# Fitting a nanobody to an ABM domain

The surface in question belongs to an ABM domain-containing protein from an unclassified Lentisphaerota bacterium. It spans helices, strands and a loop, mixing hydrophobic and charged side chains.

Target: MSDKDMITLVVPIRSRSDKKDAVRKRLVELAGQTVKEEGNICYNVHEEVAAPGDFIIYEKWKNQSALDFHMEQEYLKSFLSDGTELLREEIKGIFCKSLN

Starting nanobody: QVQLQESGGGLVQAGGSLRLSCAASGHDFLGYRMGWFRQAPGKEREFVGAIRWGGSSTSYADSVKDRFTISRDNAKNTVYLEMNNLKPEDTAVYYCAAGNLYTINLKEVDAVDYWGQGTQVTVSS

Predicted complex (target, then binder):
Amino acid sequence: MSDKDMITLVVPIRSRSDKKDAVRKRLVELAGQTVKEEGNICYNVHEEVAAPGDFIIYEKWKNQSALDFHMEQEYLKSFLSDGTELLREEIKGIFCKSLN
Amino acid sequence: QVQLQESGGGLVQAGGSLRLSCAASGHDFLGYRMGWFRQAPGKEREFVGAIRWGGSSTSYADSVKDRFTISRDNAKNTVYLEMNNLKPEDTAVYYCAAGNLYTINLKEVDAVDYWGQGTQVTVSS
Repeated sequence: MSDKDMITLVVPIRSRSDKKDAVRKRLVELAGQTVKEEGNICYNVHEEVAAPGDFIIYEKWKNQSALDFHMEQEYLKSFLSDGTELLREEIKGIFCKSLN
Repeated sequence: QVQLQESGGGLVQAGGSLRLSCAASGHDFLGYRMGWFRQAPGKEREFVGAIRWGGSSTSYADSVKDRFTISRDNAKNTVYLEMNNLKPEDTAVYYCAAGNLYTINLKEVDAVDYWGQGTQVTVSS
């Protein structure tokens, strides 16, 4: 496994104000399934202390094939299909280079 | 913001081959799914095929399966559509398309975030 192939992804999730408890629960469940994937290096969900209901997911994947596999999982697709009802913004992943 | 520019269109005889290119510029393309659509005169724009970064997952419309191949050159930020065994019904304006990584179904026109300008492909009998 090469560091050149690893993918680091930071994903803000912005719940609707009346849906924050539901989104929190869904993200914890999603993380529980995701960490079982062979290609997942980490999947850490954080809630912003100053903005309850706003979350940040820090993810690392072994390579592009691992991320592609994750994006096809039904538990992820199920969450994404509920996005209009649960979230105030579209989800955008931010691809990052690790500096240490 | 992603900007997309197609090239490589033209006139080709039935049974021939053509390669389209889509040069992408702007921000990092790792966060996008890339694809091709086409629009024949008087018809709605339709899905042709899509590819993820690195080329590990491709999908194609049934009408072009086994004849068209999508590939990607990350060094050139370019996506290609290799079209073989072309038929008159393949005549259309071909559009490069990009959608968010989290877009469930890039196969729909409404799922596309960015469009290219289009390049004309004409297949003569």

Every structure and binding outcome here comes from computation, not measurement. Numbering runs sequentially along each chain. Substitutions are always in the binder, and each variant is compared with the baseline, the best design so far.

## 1. Positions 52, 53 and 100

Problem: The starting design has no reliable pose or contacts. What follows from changing arginine 52 to tyrosine and tryptophan 53 to threonine in CDR2, with asparagine 100 to tyrosine in CDR3?

Solution: The variant is predicted to bind more weakly. Its pose is also uncertain, so contacts offer no explanation.

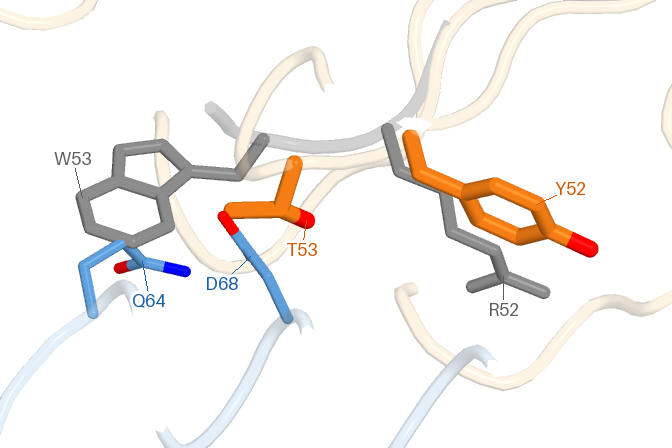
Arginine 52 to tyrosine and tryptophan 53 to threonine, old binder overlaid on the new pose, near Gln64 and Asp68 (old side chains gray, new orange, target blue). In every panel, a dashed line is a polar contact in that particular model; the description keeps to bonds found in a majority of the models.

## 2. Positions 31 and 100

Problem: Neither position has a known partner. How does glycine 31 to arginine in CDR1 fare alongside asparagine 100 to alanine?

Solution: The predicted effect is negative, again without a trustworthy pose to interpret.

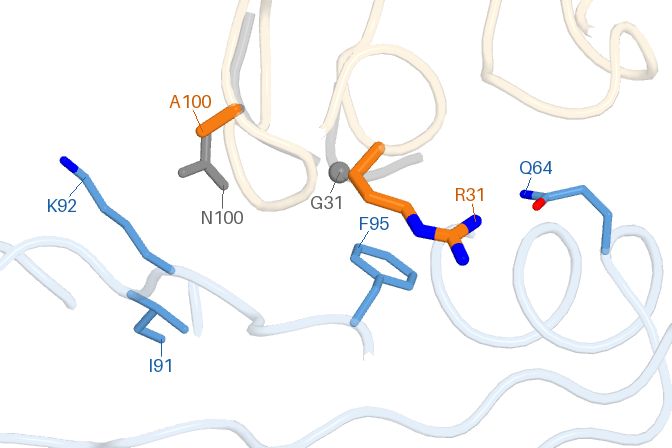
Glycine 31 to arginine and asparagine 100 to alanine, with target Gln64, Ile91, Lys92 and Phe95.

## 3. Position 31

Problem: What about glycine 31 to methionine alone?

Solution: Predicted binding is essentially unchanged and the pose remains unresolved. The starting design stays the baseline.

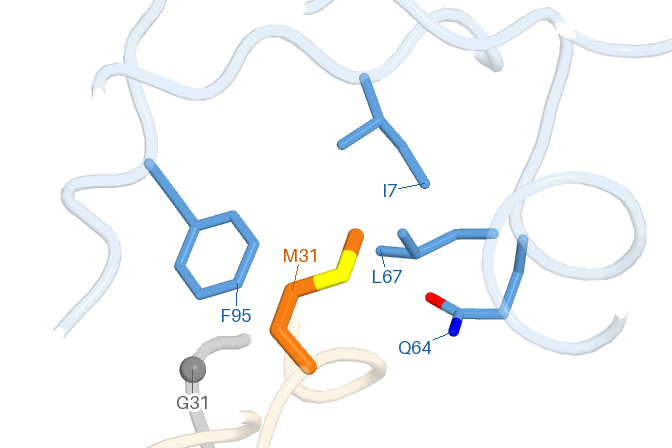
Glycine 31 to methionine, with target Ile7, Gln64, Leu67 and Phe95.

## 4. Position 57

Problem: This CDR2 position has no established contacts either. What does serine 57 to tyrosine do?

Solution: It is predicted to boost binding greatly and enters the baseline. A credible pose appears, with Tyr57 against the target's helical Asp68, Phe69 and Glu72. The broad ring probably supplies packing that serine cannot.

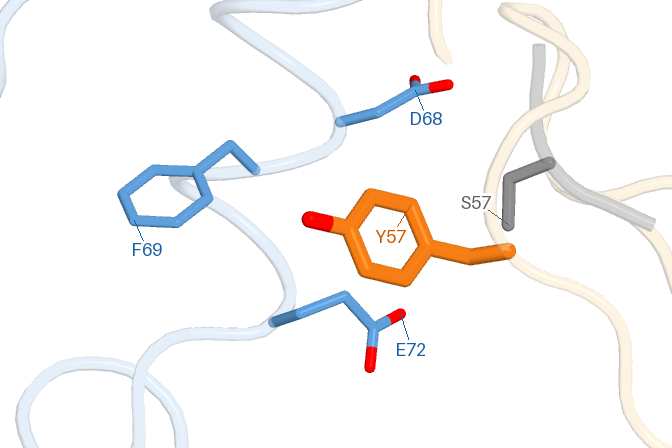
Serine 57 to tyrosine, with target Asp68, Phe69 and Glu72.

## 5. Position 52

Problem: Binder Arg52 rests on target Asp68 and Met71 and forms a salt bridge with Glu72. What happens with arginine 52 to asparagine?

Solution: Binding is predicted to weaken sharply. Asn52 only grazes Asp68 and Glu72, and binder Leu101 leaves target Leu67, although binder Asn100 gains a hydrogen bond to the target's Ile91 backbone. Asparagine likely lacks the reach and charge for this acidic patch.

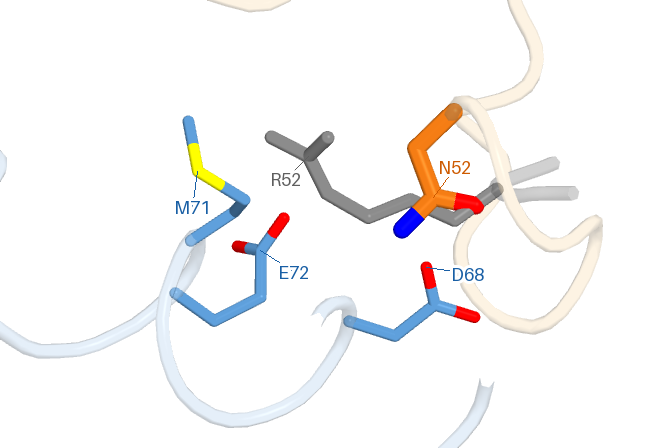
Arginine 52 to asparagine, with target Asp68, Met71 and Glu72.

## 6. Positions 56 and 57

Problem: Binder Ser56 brushes target Ser65 and Asp68, while Tyr57 covers Asp68, Phe69 and Glu72. How does serine 56 to lysine fare with tyrosine 57 to alanine?

Solution: The pair is computed to be highly unfavorable, and the pose becomes uncertain. Removing the ring is a plausible cause, though the lysine may contribute.

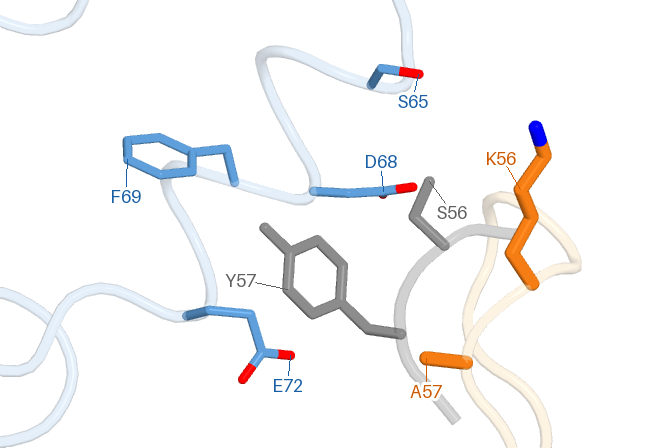
Tyrosine 57 to alanine and serine 56 to lysine, with target Ser65, Asp68, Phe69 and Glu72.

## 7. Position 101

Problem: In CDR3, Leu101 lies against target Leu67, Met71 and Phe95. What comes of leucine 101 to methionine?

Solution: The variant is predicted to bind much more tightly and becomes the baseline. Met101 keeps those partners and reaches Leu9, probably because its longer, flexible chain fits deeper into the hydrophobic patch. Binder Trp53 gains packing on target Ile7, Leu67 and Phe95, while binder Arg33 loses a salt bridge to Glu72.

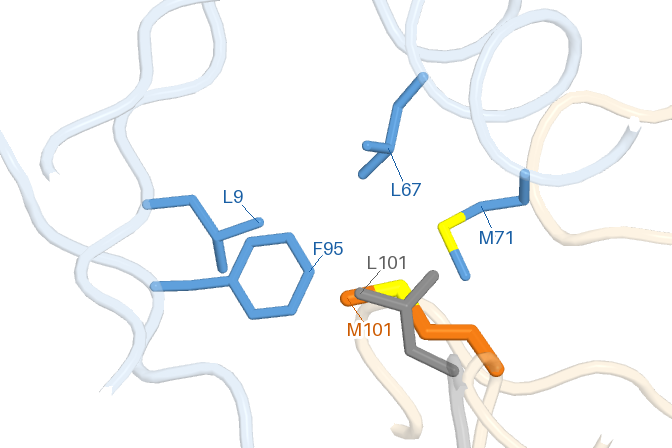
Leucine 101 to methionine, with target Leu9, Leu67, Met71 and Phe95.

## 8. Positions 57 and 102

Problem: Binder Tyr57 sits on its helical patch, and Tyr102 contacts target Met71, Leu80, Ile91, Lys92 and Gly93. What follows from tyrosine 57 to tryptophan with tyrosine 102 to threonine?

Solution: The predicted effect is strongly negative, and no dependable pose survives. Threonine may be too small for so broad a surface, or tryptophan too bulky.

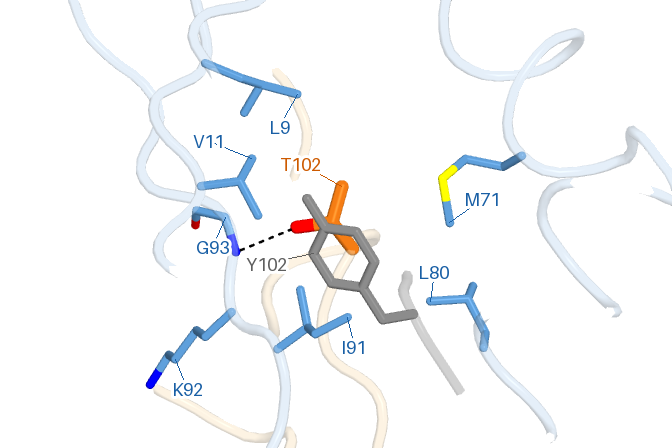
Tyrosine 102 to threonine, with target Leu9, Val11, Met71, Leu80, Ile91, Lys92 and Gly93.

## 9. Position 100

Problem: Binder Asn100 makes only glancing contact with target Ile91 and Lys92. How does asparagine 100 to proline fare?

Solution: It is predicted to diminish binding substantially. Pro100 has no lasting contact, and binder Tyr102 loses target Gly93. Proline's constrained backbone may distort the loop that presents residues 101 and 102.

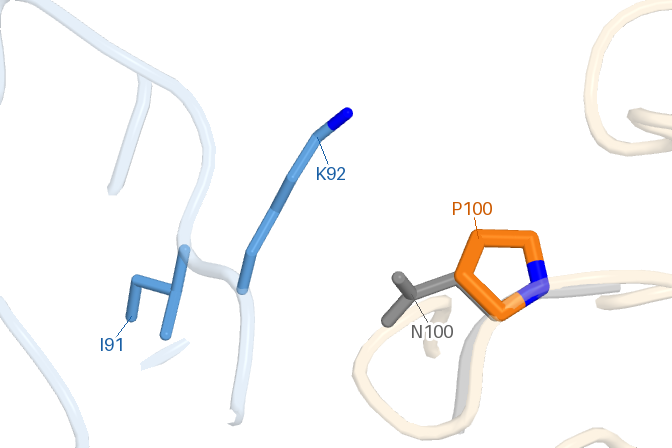
Asparagine 100 to proline, with target Ile91 and Lys92.

## 10. Positions 52 and 57

Problem: Binder Arg52 touches target Asp68 and Met71 and pairs with Glu72, beside Tyr57 on Asp68, Phe69 and Glu72. What of arginine 52 to histidine with tyrosine 57 to histidine?

Solution: Much weaker binding is predicted. Both histidines touch Asp68 and Glu72, but Met71 and Phe69 slip from their reach, and a hydrogen bond replaces the salt bridge. New hydrogen bonds from binder Ser56 and Asn100 apparently cannot compensate.

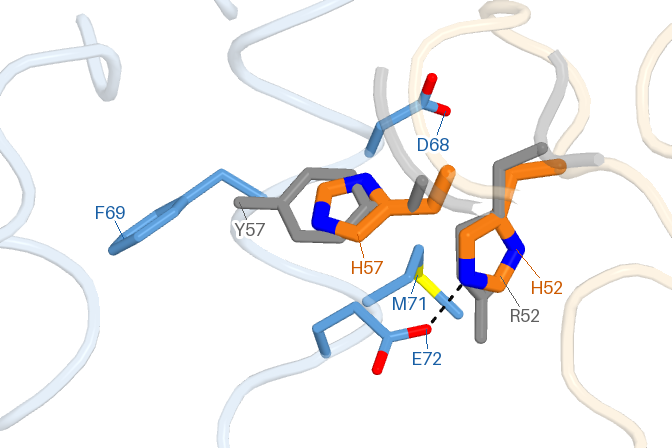
Arginine 52 and tyrosine 57 each to histidine, with target Asp68, Phe69, Met71 and Glu72.

## 11. Position 103

Problem: Thr103 in CDR3 has no persistent target partner. What does threonine 103 to serine do?

Solution: The computed effect is neutral, so threonine stays. Serine also makes no stable contact, suggesting the methyl group matters little.

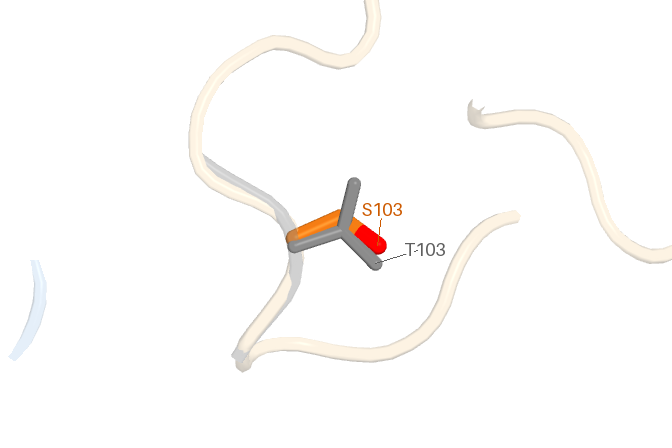
Threonine 103 to serine, with no target residue near enough to draw.

## 12. Positions 53 and 106

Problem: Binder Trp53 lies on target Ile7, Gln64, Leu67 and Phe95, while Leu106 in CDR3 lacks a regular partner. How does tryptophan 53 to histidine fare with leucine 106 to isoleucine?

Solution: The pair is predicted to strengthen binding, and both are kept. His53 retains only Gln64, and Ile106 still has no partner. Binder Asn100 gains a hydrogen bond to the target's Ile91 backbone and binder Ile104 meets Lys77, but other contacts disappear and binder Asp113 approaches the like-charged target Glu90. These shifts do not clearly explain the gain.

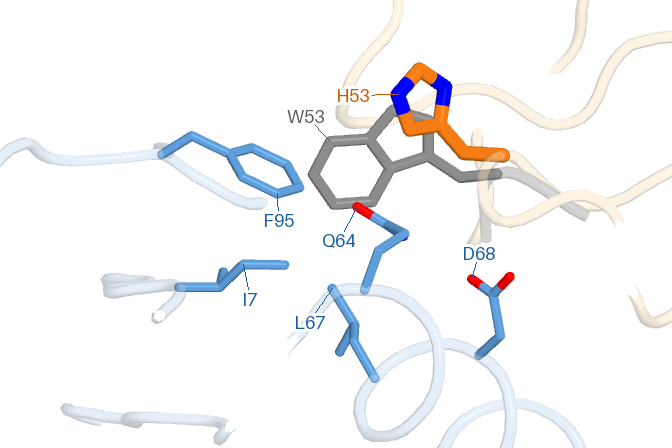
Tryptophan 53 to histidine, with target Ile7, Gln64, Leu67, Asp68 and Phe95.

## 13. Positions 57 and 100

Problem: Binder Tyr57 still covers target Asp68, Phe69 and Glu72, and Asn100 bonds to the Ile91 backbone. What happens with tyrosine 57 to leucine and asparagine 100 to lysine?

Solution: The combination is computed to be very unfavorable, leaving the pose in doubt. Leucine may be a poor substitute for a flat ring, but lysine could share responsibility.

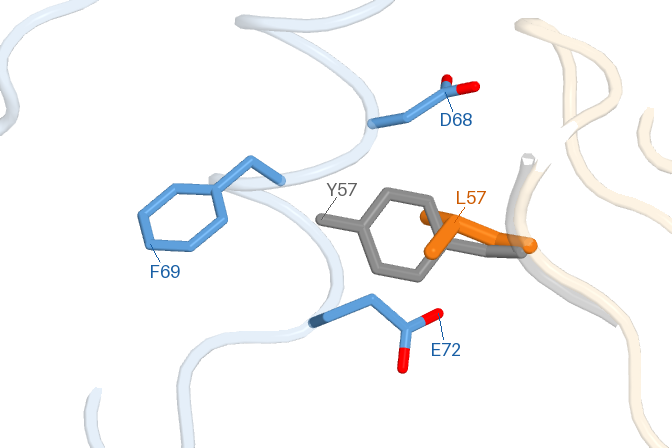
Tyrosine 57 to leucine, overlaid on the earlier pose, with target Asp68, Phe69 and Glu72.

## 14. Positions 30, 55 and 57

Problem: Leu30 in CDR1 contacts target Phe95, Gly55 skims Asp68, and Tyr57 holds its usual patch. What comes of leucine 30 to glutamine, glycine 55 to glutamate and tyrosine 57 to histidine?

Solution: The variant is predicted to bind far more weakly. Gln30 keeps Phe95, but Glu55 has no firm contact and His57 scarcely reaches Asp68. Binder Arg52 and Gly54 also lose Asp68, although His53 gains a hydrogen bond to it. Charge repulsion and the smaller ring may both dislodge CDR2.

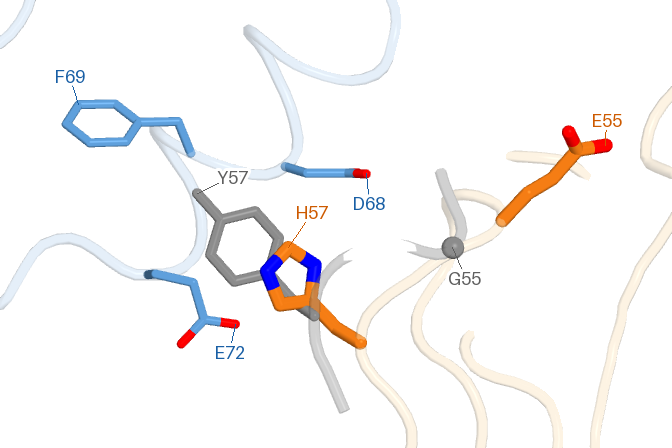
Tyrosine 57 to histidine and glycine 55 to glutamate, with target Asp68, Phe69 and Glu72.

## 15. Positions 30, 54 and 104

Problem: Binder Leu30 touches target Phe95, the Gly54 backbone hydrogen-bonds to Asp68, and Ile104 rests on Lys77 and Leu80. What about leucine 30 to phenylalanine, glycine 54 to glutamate and isoleucine 104 to valine?

Solution: Predicted binding diminishes steeply, and the pose is no longer reliable. Glutamate beside Asp68 is one suspect, though no substitution is isolated.

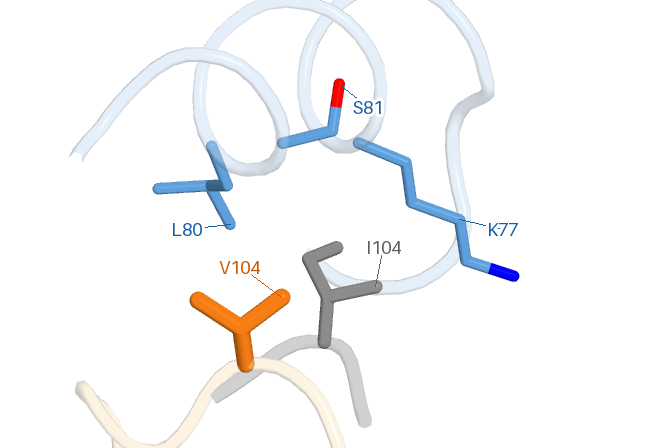
Isoleucine 104 to valine, overlaid on the earlier pose, with target Lys77, Leu80 and Ser81.

## 16. Positions 100, 108 and 109

Problem: In CDR3, Asn100 bonds to the target's Ile91 backbone, while Glu108 and Val109 lack consistent partners. What follows from asparagine 100 to serine, glutamate 108 to aspartate and valine 109 to proline?

Solution: The predicted effect is positive, and all three join the baseline. Ser100 only brushes Ile91, and the other two remain without partners. Binder Tyr102 regains target Gly93, and binder Asp113 no longer crowds Glu90, perhaps because the loop settles differently.

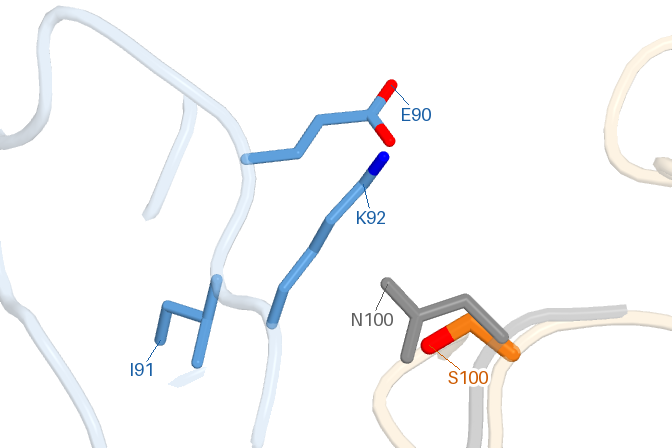
Asparagine 100 to serine, with target Glu90, Ile91 and Lys92.

## 17. Positions 30 and 57

Problem: Binder Leu30 meets target Phe95, and Tyr57 meets Asp68, Phe69 and Glu72. How does leucine 30 to isoleucine fare with tyrosine 57 to phenylalanine?

Solution: Predicted binding holds about level, so the baseline stands. Both residues keep their partners, suggesting that the ring at 57 matters more than its hydroxyl.

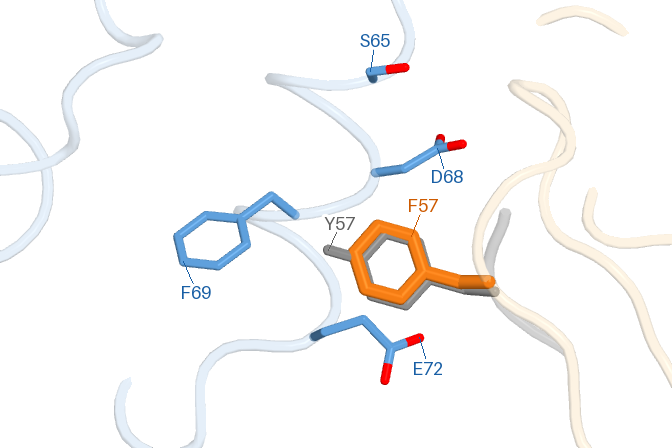
Tyrosine 57 to phenylalanine, with target Ser65, Asp68, Phe69 and Glu72.

## What the target wants

The best design is variant 16, which has a confidently modelled interface and is predicted to bind far more tightly than the start. It carries His53, Tyr57, Ser100, Met101, Ile106, Asp108 and Pro109.

Final nanobody: QVQLQESGGGLVQAGGSLRLSCAASGHDFLGYRMGWFRQAPGKEREFVGAIRHGGSYTSYADSVKDRFTISRDNAKNTVYLEMNNLKPEDTAVYYCAAGSMYTINIKDPDAVDYWGQGTQVTVSS

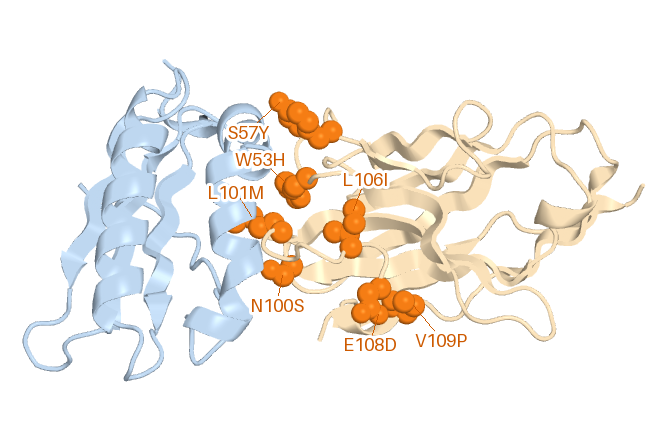
The final complex, target pale blue and binder pale orange, with side chains that differ from the start as orange spheres.

In CDR2, the predictions favor arginine at 52 to pair with target Glu72, and tyrosine or phenylalanine at 57 to cover Asp68, Phe69 and Glu72. Binder Gly54 offers its backbone to Asp68, and His53 rests on Gln64.

In CDR3, they favor flexible, hydrophobic methionine at 101 against target Leu67, Met71 and Phe95. Binder Tyr102 spans Met71, Leu80 and the Ile91 to Gly93 loop, while Ile104 covers Lys77 and Leu80, and CDR1's Leu30 meets Phe95. None of these three is tested alone.

The predictions argue most directly against asparagine at 52 and proline at 100. With less certainty, because other substitutions accompany them, they also disfavor replacing the ring at 57 with alanine, leucine, histidine or tryptophan, shrinking Tyr102, and placing glutamate at 54 or 55 near the target's Asp68.